# Replacements in an antibody Fv against topoisomerase II

Target, topoisomerase II from Gammaproteobacteria (possibly a single domain): MHTVIVDISISADEFIKHYQFSGAVVSTHSRDGRSVRFPANILQRFITHTGVKGSFRIQFDHGGKFSGVERL

Starting Fv (H: marks heavy-chain and L: light-chain residues, each chain numbered sequentially; target residues have no prefix): VH: EVQLVQSGGDLVQPGGSLRLSCAVSGFTFSDYHMTWVRQAPGRGLEWVSLINTDDITHYADSVKGRFTISRDNSKNTLYLQMNSLRVEDTAVYYCARLLRIDGINRGLDYWGQGTLVTVSS VL: DIQMTQSPSALSASVGDRVTITCQASQDILSLLNWYQQKPGKAPKLLIYDASTLHTGVPSRFSGGGSGTDFTFTISSLQPEDIATYYCHQTLPAPMTFGQGTKVELK

Folding the sequences together gives this model.
Amino acid sequence: MHTVIVDISISADEFIKHYQFSGAVVSTHSRDGRSVRFPANILQRFITHTGVKGSFRIQFDHGGKFSGVERL
Amino acid sequence: EVQLVQSGGDLVQPGGSLRLSCAVSGFTFSDYHMTWVRQAPGRGLEWVSLINTDDITHYADSVKGRFTISRDNSKNTLYLQMNSLRVEDTAVYYCARLLRIDGINRGLDYWGQGTLVTVSS
Amino acid sequence: DIQMTQSPSALSASVGDRVTITCQASQDILSLLNWYQQKPGKAPKLLIYDASTLHTGVPSRFSGGGSGTDFTFTISSLQPEDIATYYCHQTLPAPMTFGQGTKVELK
């Protein structure tokens, strides 16, 4: 298991149109510069009227699969 | 014409299992997100689950780990596998299609006729 | 989870009356709010989506309004066929929650 911290800023309109309930993948970099990819749908529960914005800790298992997310 | 025809409701004992089916026609099934919504007798509507067009699933906390939504696009059929059933799962279960226009959710525009699941000893 | 609170839980009105139902979300849901009509023994029927847009085939006496957290549903002149239970429903985050329902009866 390992974790990364990512900073996300996706507008509400963009998330609803392109990411909500989808299989789309977010491709970004962690604060320490590592390339990070994860399914956008893990962010679904964090959407508000301003979109998905903030810092998130993303957890991966030993096989590199998503295993958890929390807002910091 | 769009049709959602449900089957599989029954009387079961607590701890039992049941699979609900929702056969669809009149639209390209693989293009739509699908949902299950339930309604306990005399109560309001409760969202249960959603499956998107890529088989990504979402569940209400009350059913997570016990229920599994799935779809078979070759049979135009949506399923809900219900395991470890509880008395509080007693409800009419509806399948419904999520209307999306330009990627925006526009509500549940077509519903199945509902099927009753009764969980009692 | 977003709680959707409808008011009132029940009402009685006469044919021709203006009927108003409110729905409050526990947090801002933009305009992602739908209204359904359900008659006993039947599946719900979508009336309004996106807070104010009438679904195809819905009579113009039905209307919706609001945004953010406060929404209204109005029947401008109640007809006998409008006797039903009405639900609001948000589709911003999962879980996509419903209001508790408002039963509309004839006086």

All structures and outcomes here were predicted by computation, and none was checked by experiment.

## Trial 1: H:G103Y + H:I104Y

With H:G103Y + H:I104Y introduced, the predicted verdict for binding was impairment. H:Ile104 had packed against target Ile16 and Lys17, which H:Gly103 only grazed. The variant could not be placed reliably; two aromatic rings may have been too bulky for this loop.

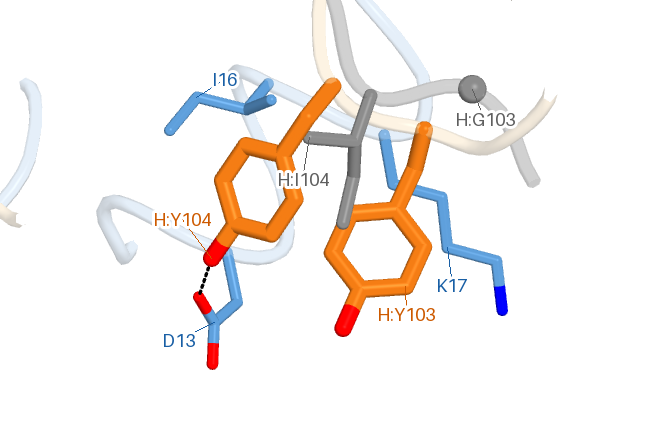
H:G103Y + H:I104Y near Asp13, Ile16 and Lys17, with old side chains gray, new ones orange and target residues blue. Here and below, any dashes link polar atoms that lie close in one sampled model; the description keeps to bonds found in a majority of the models.

## Trial 2: H:H33W + H:I104L

When H:H33W + H:I104L went into the binder, predicted affinity fell sharply. H:His33 had rested against Phe21, and H:Ile104 against Ile16 and Lys17. No dependable pose emerged, so crowding of Phe21 by tryptophan remained only a possibility.

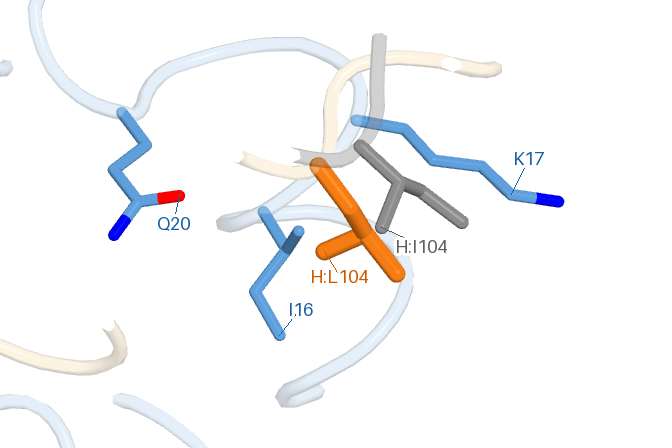
H:I104L near Ile16, Lys17 and Gln20, overlaid on the earlier pose.

## Trial 3: H:Y32S + H:H33Y

The H:Y32S + H:H33Y variant was expected to bind far more weakly than the running best, and its placement was uncertain. H:Tyr32 had made no steady target contact but may have supported the loop holding H:His33 against Phe21. The larger ring at H:33 could equally have been responsible.

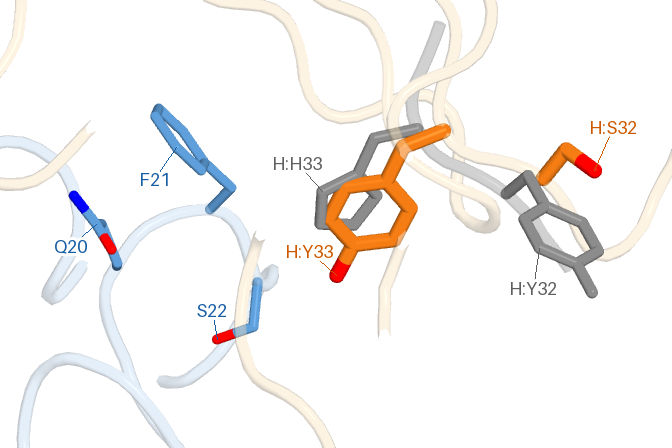
H:Y32S + H:H33Y near Gln20, Phe21 and Ser22.

## Trial 4: H:N105I + L:T91K

H:N105I + L:T91K was predicted to leave the binder much less able to bind. H:Asn105 had packed against Phe21, and the L:Thr91 backbone had hydrogen-bonded to Gln20. No trustworthy arrangement was found, though a long, charged lysine would plausibly fit poorly here.

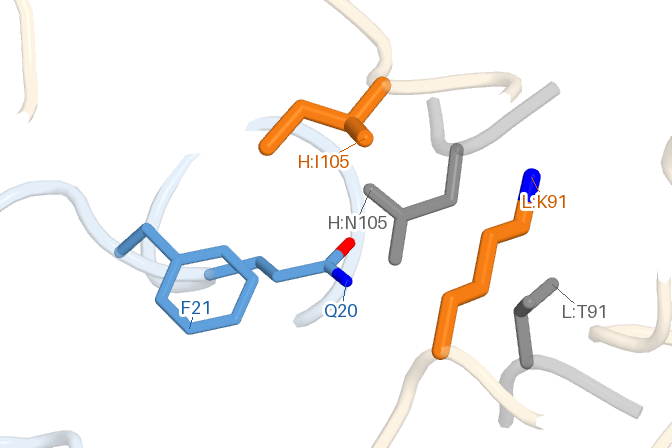
H:N105I + L:T91K near Gln20 and Phe21.

## Trial 5: H:L50F + H:R100Y

Under H:L50F + H:R100Y, computed affinity went down. H:Leu50 had touched Phe21, while H:Arg100 had no stable target contact. The new contacts were unresolved, but a rigid ring may have suited the space beside Phe21 less than leucine did.

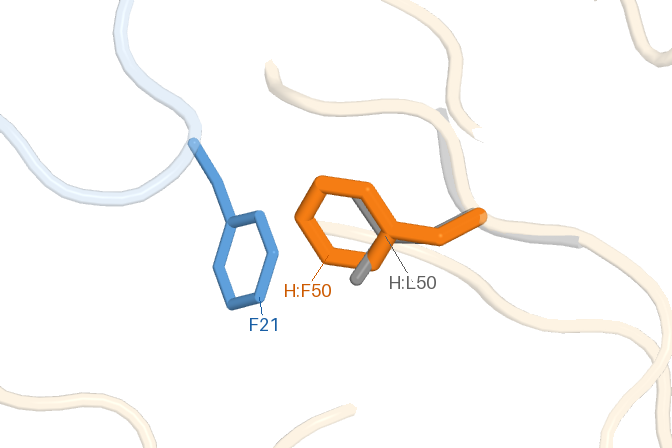
H:L50F beside Phe21, overlaid on the earlier pose.

## Trial 6: H:N52D + L:L32I

The modelled binding verdict for H:N52D + L:L32I was much worse, with no convincing pose. H:Asn52 had hydrogen-bonded to the Phe21 backbone, and L:Leu32 had packed against Ile16. Aspartate lacks asparagine's donor group, which may have cost that bond.

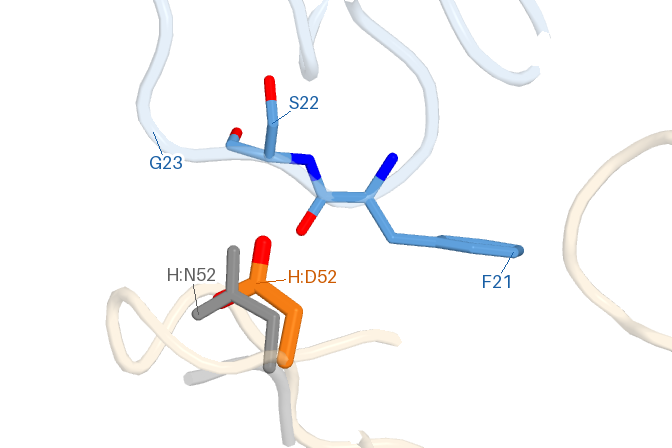
H:N52D near Phe21, Ser22 and Gly23, overlaid on the earlier pose.

## Trial 7: H:H58F + L:P93I

With H:H58F + L:P93I introduced, the predicted verdict was improvement. H:Phe58 kept histidine's contact with Phe21 using a more hydrophobic ring. L:Ile93 packed against Gln44, whereas proline had only brushed Gln44 and Ile47. Elsewhere, L:Asp28 gained hydrogen bonds to the His49 backbone and side chain, suggesting a better-seated light chain. Both replacements entered the running best.

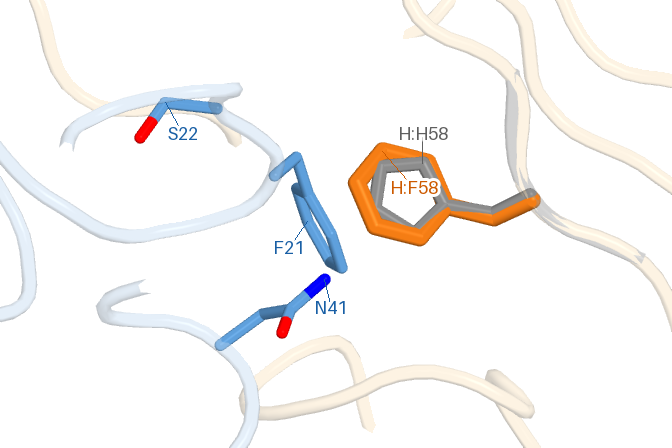
H:H58F near Phe21, Ser22 and Asn41, with the old binder overlaid on the new pose.

## Trial 8: H:F58L + L:D28R

When H:F58L + L:D28R went in, predicted affinity fell. H:Leu58 still touched Phe21 and L:Arg28 still touched His49, but aspartate's hydrogen bonds to His49 were gone. Exchanging an acceptor for a positively charged donor probably hurt, although the lost ring could have contributed.

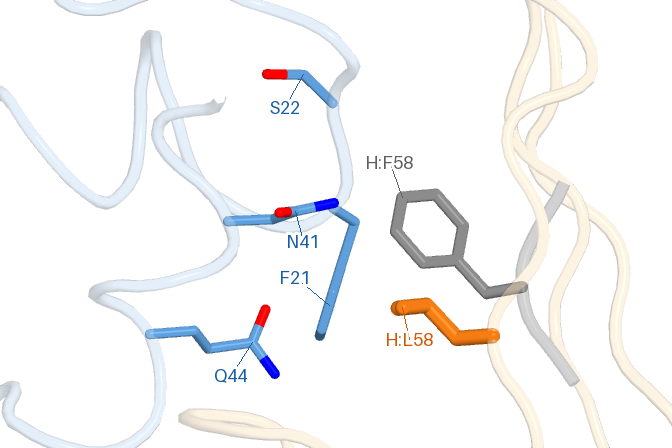
H:F58L near Phe21, Ser22, Asn41 and Gln44.

## Trial 9: H:F58G + L:L30S

The H:F58G + L:L30S variant was expected to bind far more weakly than the running best, and could not be positioned with confidence. H:Phe58 had covered Phe21, and L:Leu30 had lain against Thr48 and His49. Shrinking both likely removed nonpolar packing from both patches.

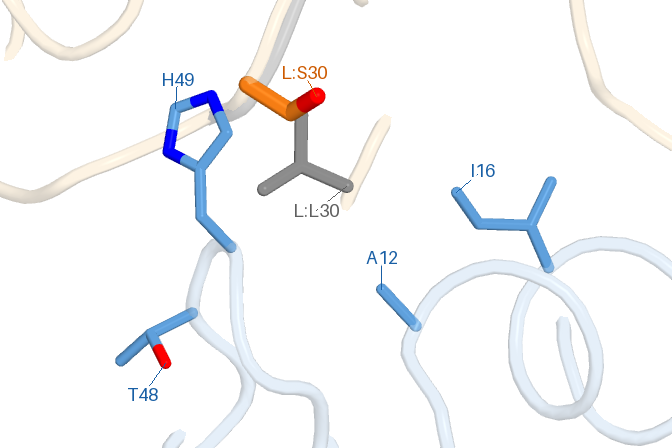
L:L30S near Ala12, Ile16, Thr48 and His49, overlaid on the earlier pose.

## Trial 10: L:L32I + L:T91S

L:L32I + L:T91S was predicted to leave the binder better able to bind. L:Ile32 retained the Ile16 contact and L:Ser91 the backbone hydrogen bond to Gln20, so the contacts did not explain the gain. The result hinted that H:N52D had been the liability in trial 6, though the backgrounds differed. Both replacements were carried forward.

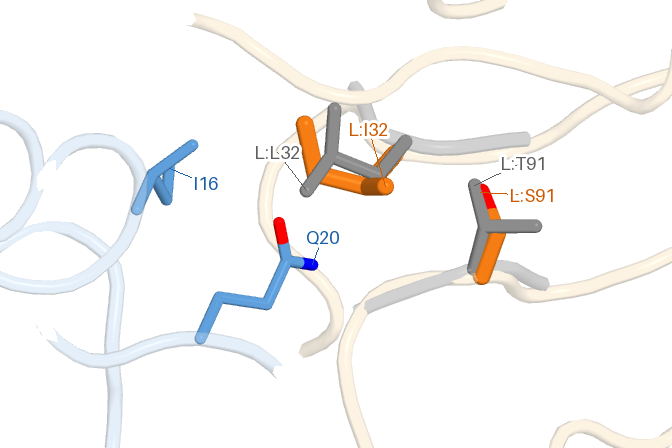
L:L32I + L:T91S near Ile16 and Gln20.

## Trial 11: L:Q27L + L:I93L

Under L:Q27L + L:I93L, computed affinity dropped steeply. L:Leu93 met Gln44 as isoleucine had, but L:Leu27 lost glutamine's hydrogen bond to the Arg45 backbone and made no lasting contact. Neighboring L:Asp28 also lost its bonds to His49, suggesting that this polar stretch had loosened as a unit.

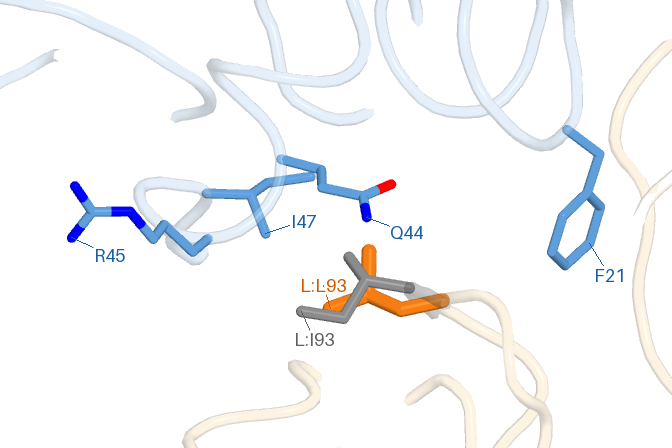
L:I93L near Phe21, Gln44, Arg45 and Ile47.

## Trial 12: H:H33K + H:F58L

The modelled binding verdict for H:H33K + H:F58L was much worse. Both positions still touched Phe21, but H:Leu58 lacked phenylalanine's Ser22 contact, and L:Asp28 lost its bond to the His49 backbone. Flexible chains, one of them charged, probably enclosed Phe21 less well than the rings had.

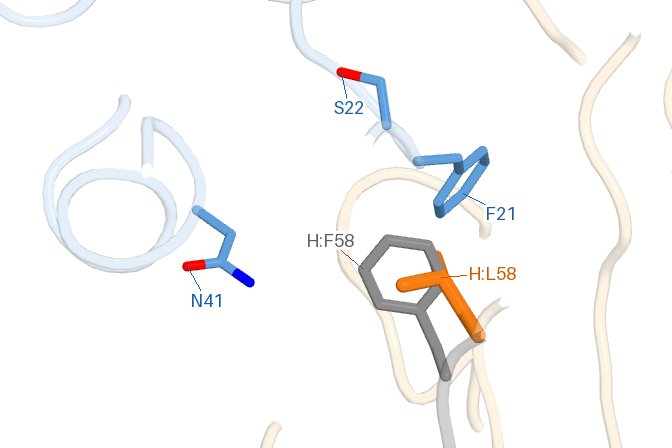
H:F58L near Phe21, Ser22 and Asn41.

## Trial 13: L:L30I + L:I32K

With L:L30I + L:I32K introduced, the predicted verdict was improvement. L:Ile30 added Ile47 to leucine's contacts with Thr48 and His49. L:Lys32 kept the packing against Ile16, presumably through its hydrocarbon stem, while H:Ile104 lost contact with Lys17. The broader packing may have helped, but neither replacement was tried alone. Both joined the running best.

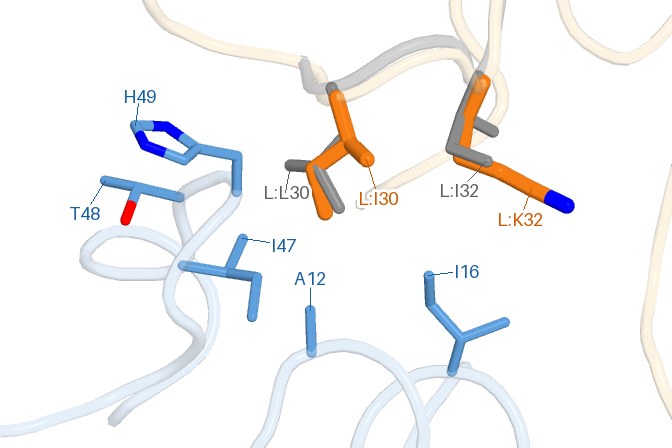
L:L30I + L:I32K near Ile16, Ile47, Thr48 and His49.

## Trial 14: H:I56N + H:D102T

When H:I56N + H:D102T went in, predicted affinity roughly held. H:Asn56 swapped isoleucine's packing against Gly23 for a hydrogen bond to its backbone, perhaps an even trade. H:Thr102 gave up only a faint contact with Lys17. The running best was unchanged.

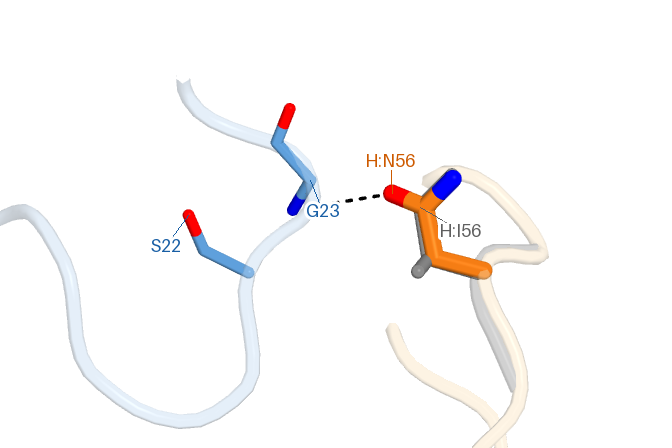
H:I56N near Ser22 and Gly23.

## Trial 15: H:H33D + H:D102R

The H:H33D + H:D102R variant was expected to bind more weakly than the running best. H:Asp33 scarcely reached Phe21, which histidine had packed against, while H:Arg102 skimmed Lys17 just as aspartate had. A short, charged side chain beside Phe21 seemed the likelier cause.

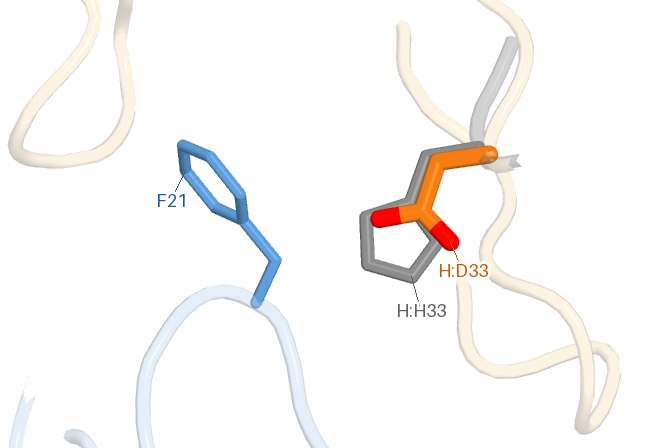
H:H33D beside Phe21.

## Trial 16: H:D102E + L:D28L

H:D102E + L:D28L was predicted to leave the binder far less able to bind. H:Glu102 kept the marginal Lys17 contact. L:Leu28 still touched Thr48 but lost all of aspartate's packing and hydrogen bonding with His49. As in trial 8, this pointed to a need for an acceptor at L:28.

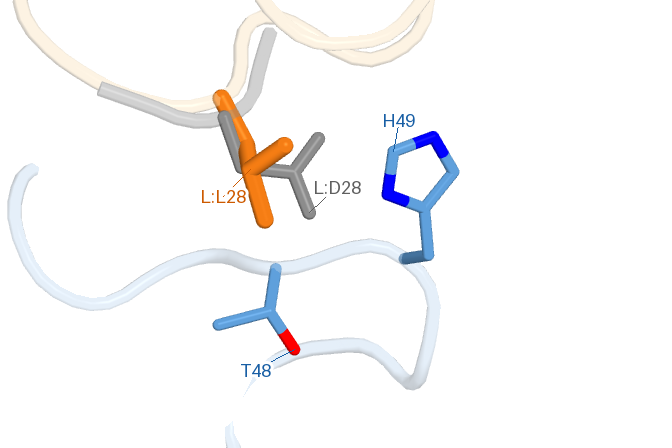
L:D28L near Thr48 and His49.

## Trial 17: H:L50V + L:K32R

Under H:L50V + L:K32R, computed affinity went down. Packing faded to glancing contact both between H:Val50 and Phe21 and between L:Arg32 and Ile16. Valine was probably too short, and arginine's broad tip may have fitted differently. New H:Ile104 packing against Ile16 and Lys17 did not compensate.

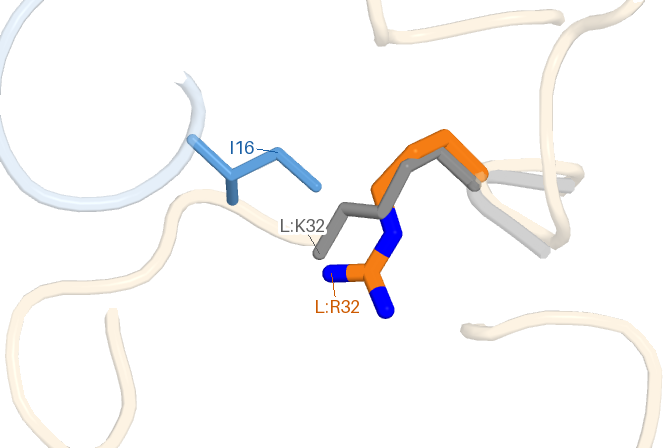
L:K32R beside Ile16.

## The resulting design

The best design came from trial 13 and carried H:H58F + L:L30I + L:L32K + L:T91S + L:P93I. It was predicted to bind far better than the start, with moderate confidence in its modelled interface.

Final sequence: VH: EVQLVQSGGDLVQPGGSLRLSCAVSGFTFSDYHMTWVRQAPGRGLEWVSLINTDDITFYADSVKGRFTISRDNSKNTLYLQMNSLRVEDTAVYYCARLLRIDGINRGLDYWGQGTLVTVSS VL: DIQMTQSPSALSASVGDRVTITCQASQDIISKLNWYQQKPGKAPKLLIYDASTLHTGVPSRFSGGGSGTDFTFTISSLQPEDIATYYCHQSLIAPMTFGQGTKVELK

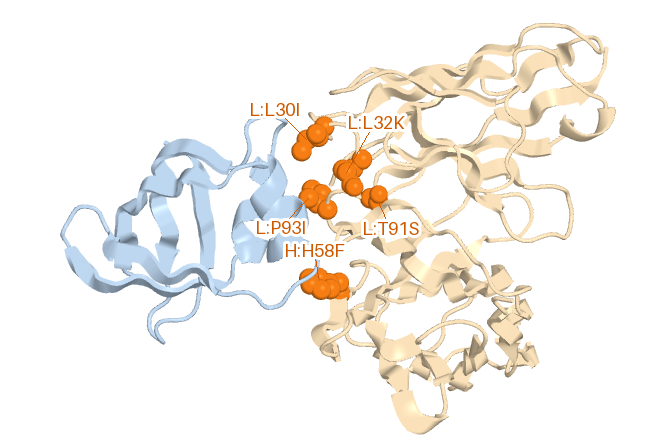
The final complex, with the target pale blue, the binder pale orange and side chains changed from the start as orange spheres.

## What this target wanted

The predictions favored enclosing target Phe21 with rings at H:His33 and H:Phe58 and nonpolar chains at H:Leu50, H:Leu98 and L:Met96, while H:Asn52 bonded to its backbone. They also favored hydrogen bonds from L:Asp28 to His49, L:Gln27 to the Arg45 backbone, and H:Asn105 to Gln20. The backbones of L:Ser91 and L:Leu92 held Gln20, and that of L:Ala94 held Gln44. Branched hydrophobic chains at L:30, L:92 and L:93, along with lysine at L:32, covered Ile16, Gln44 and Ile47 through His49.

The predictions disfavored charge or larger rings at H:33, smaller chains at H:58, resizing H:Leu50, and removing the hydrogen-bonding groups at L:27 and L:28. H:56 appeared more tolerant. Because every trial paired two replacements, these single-position preferences remained inferences.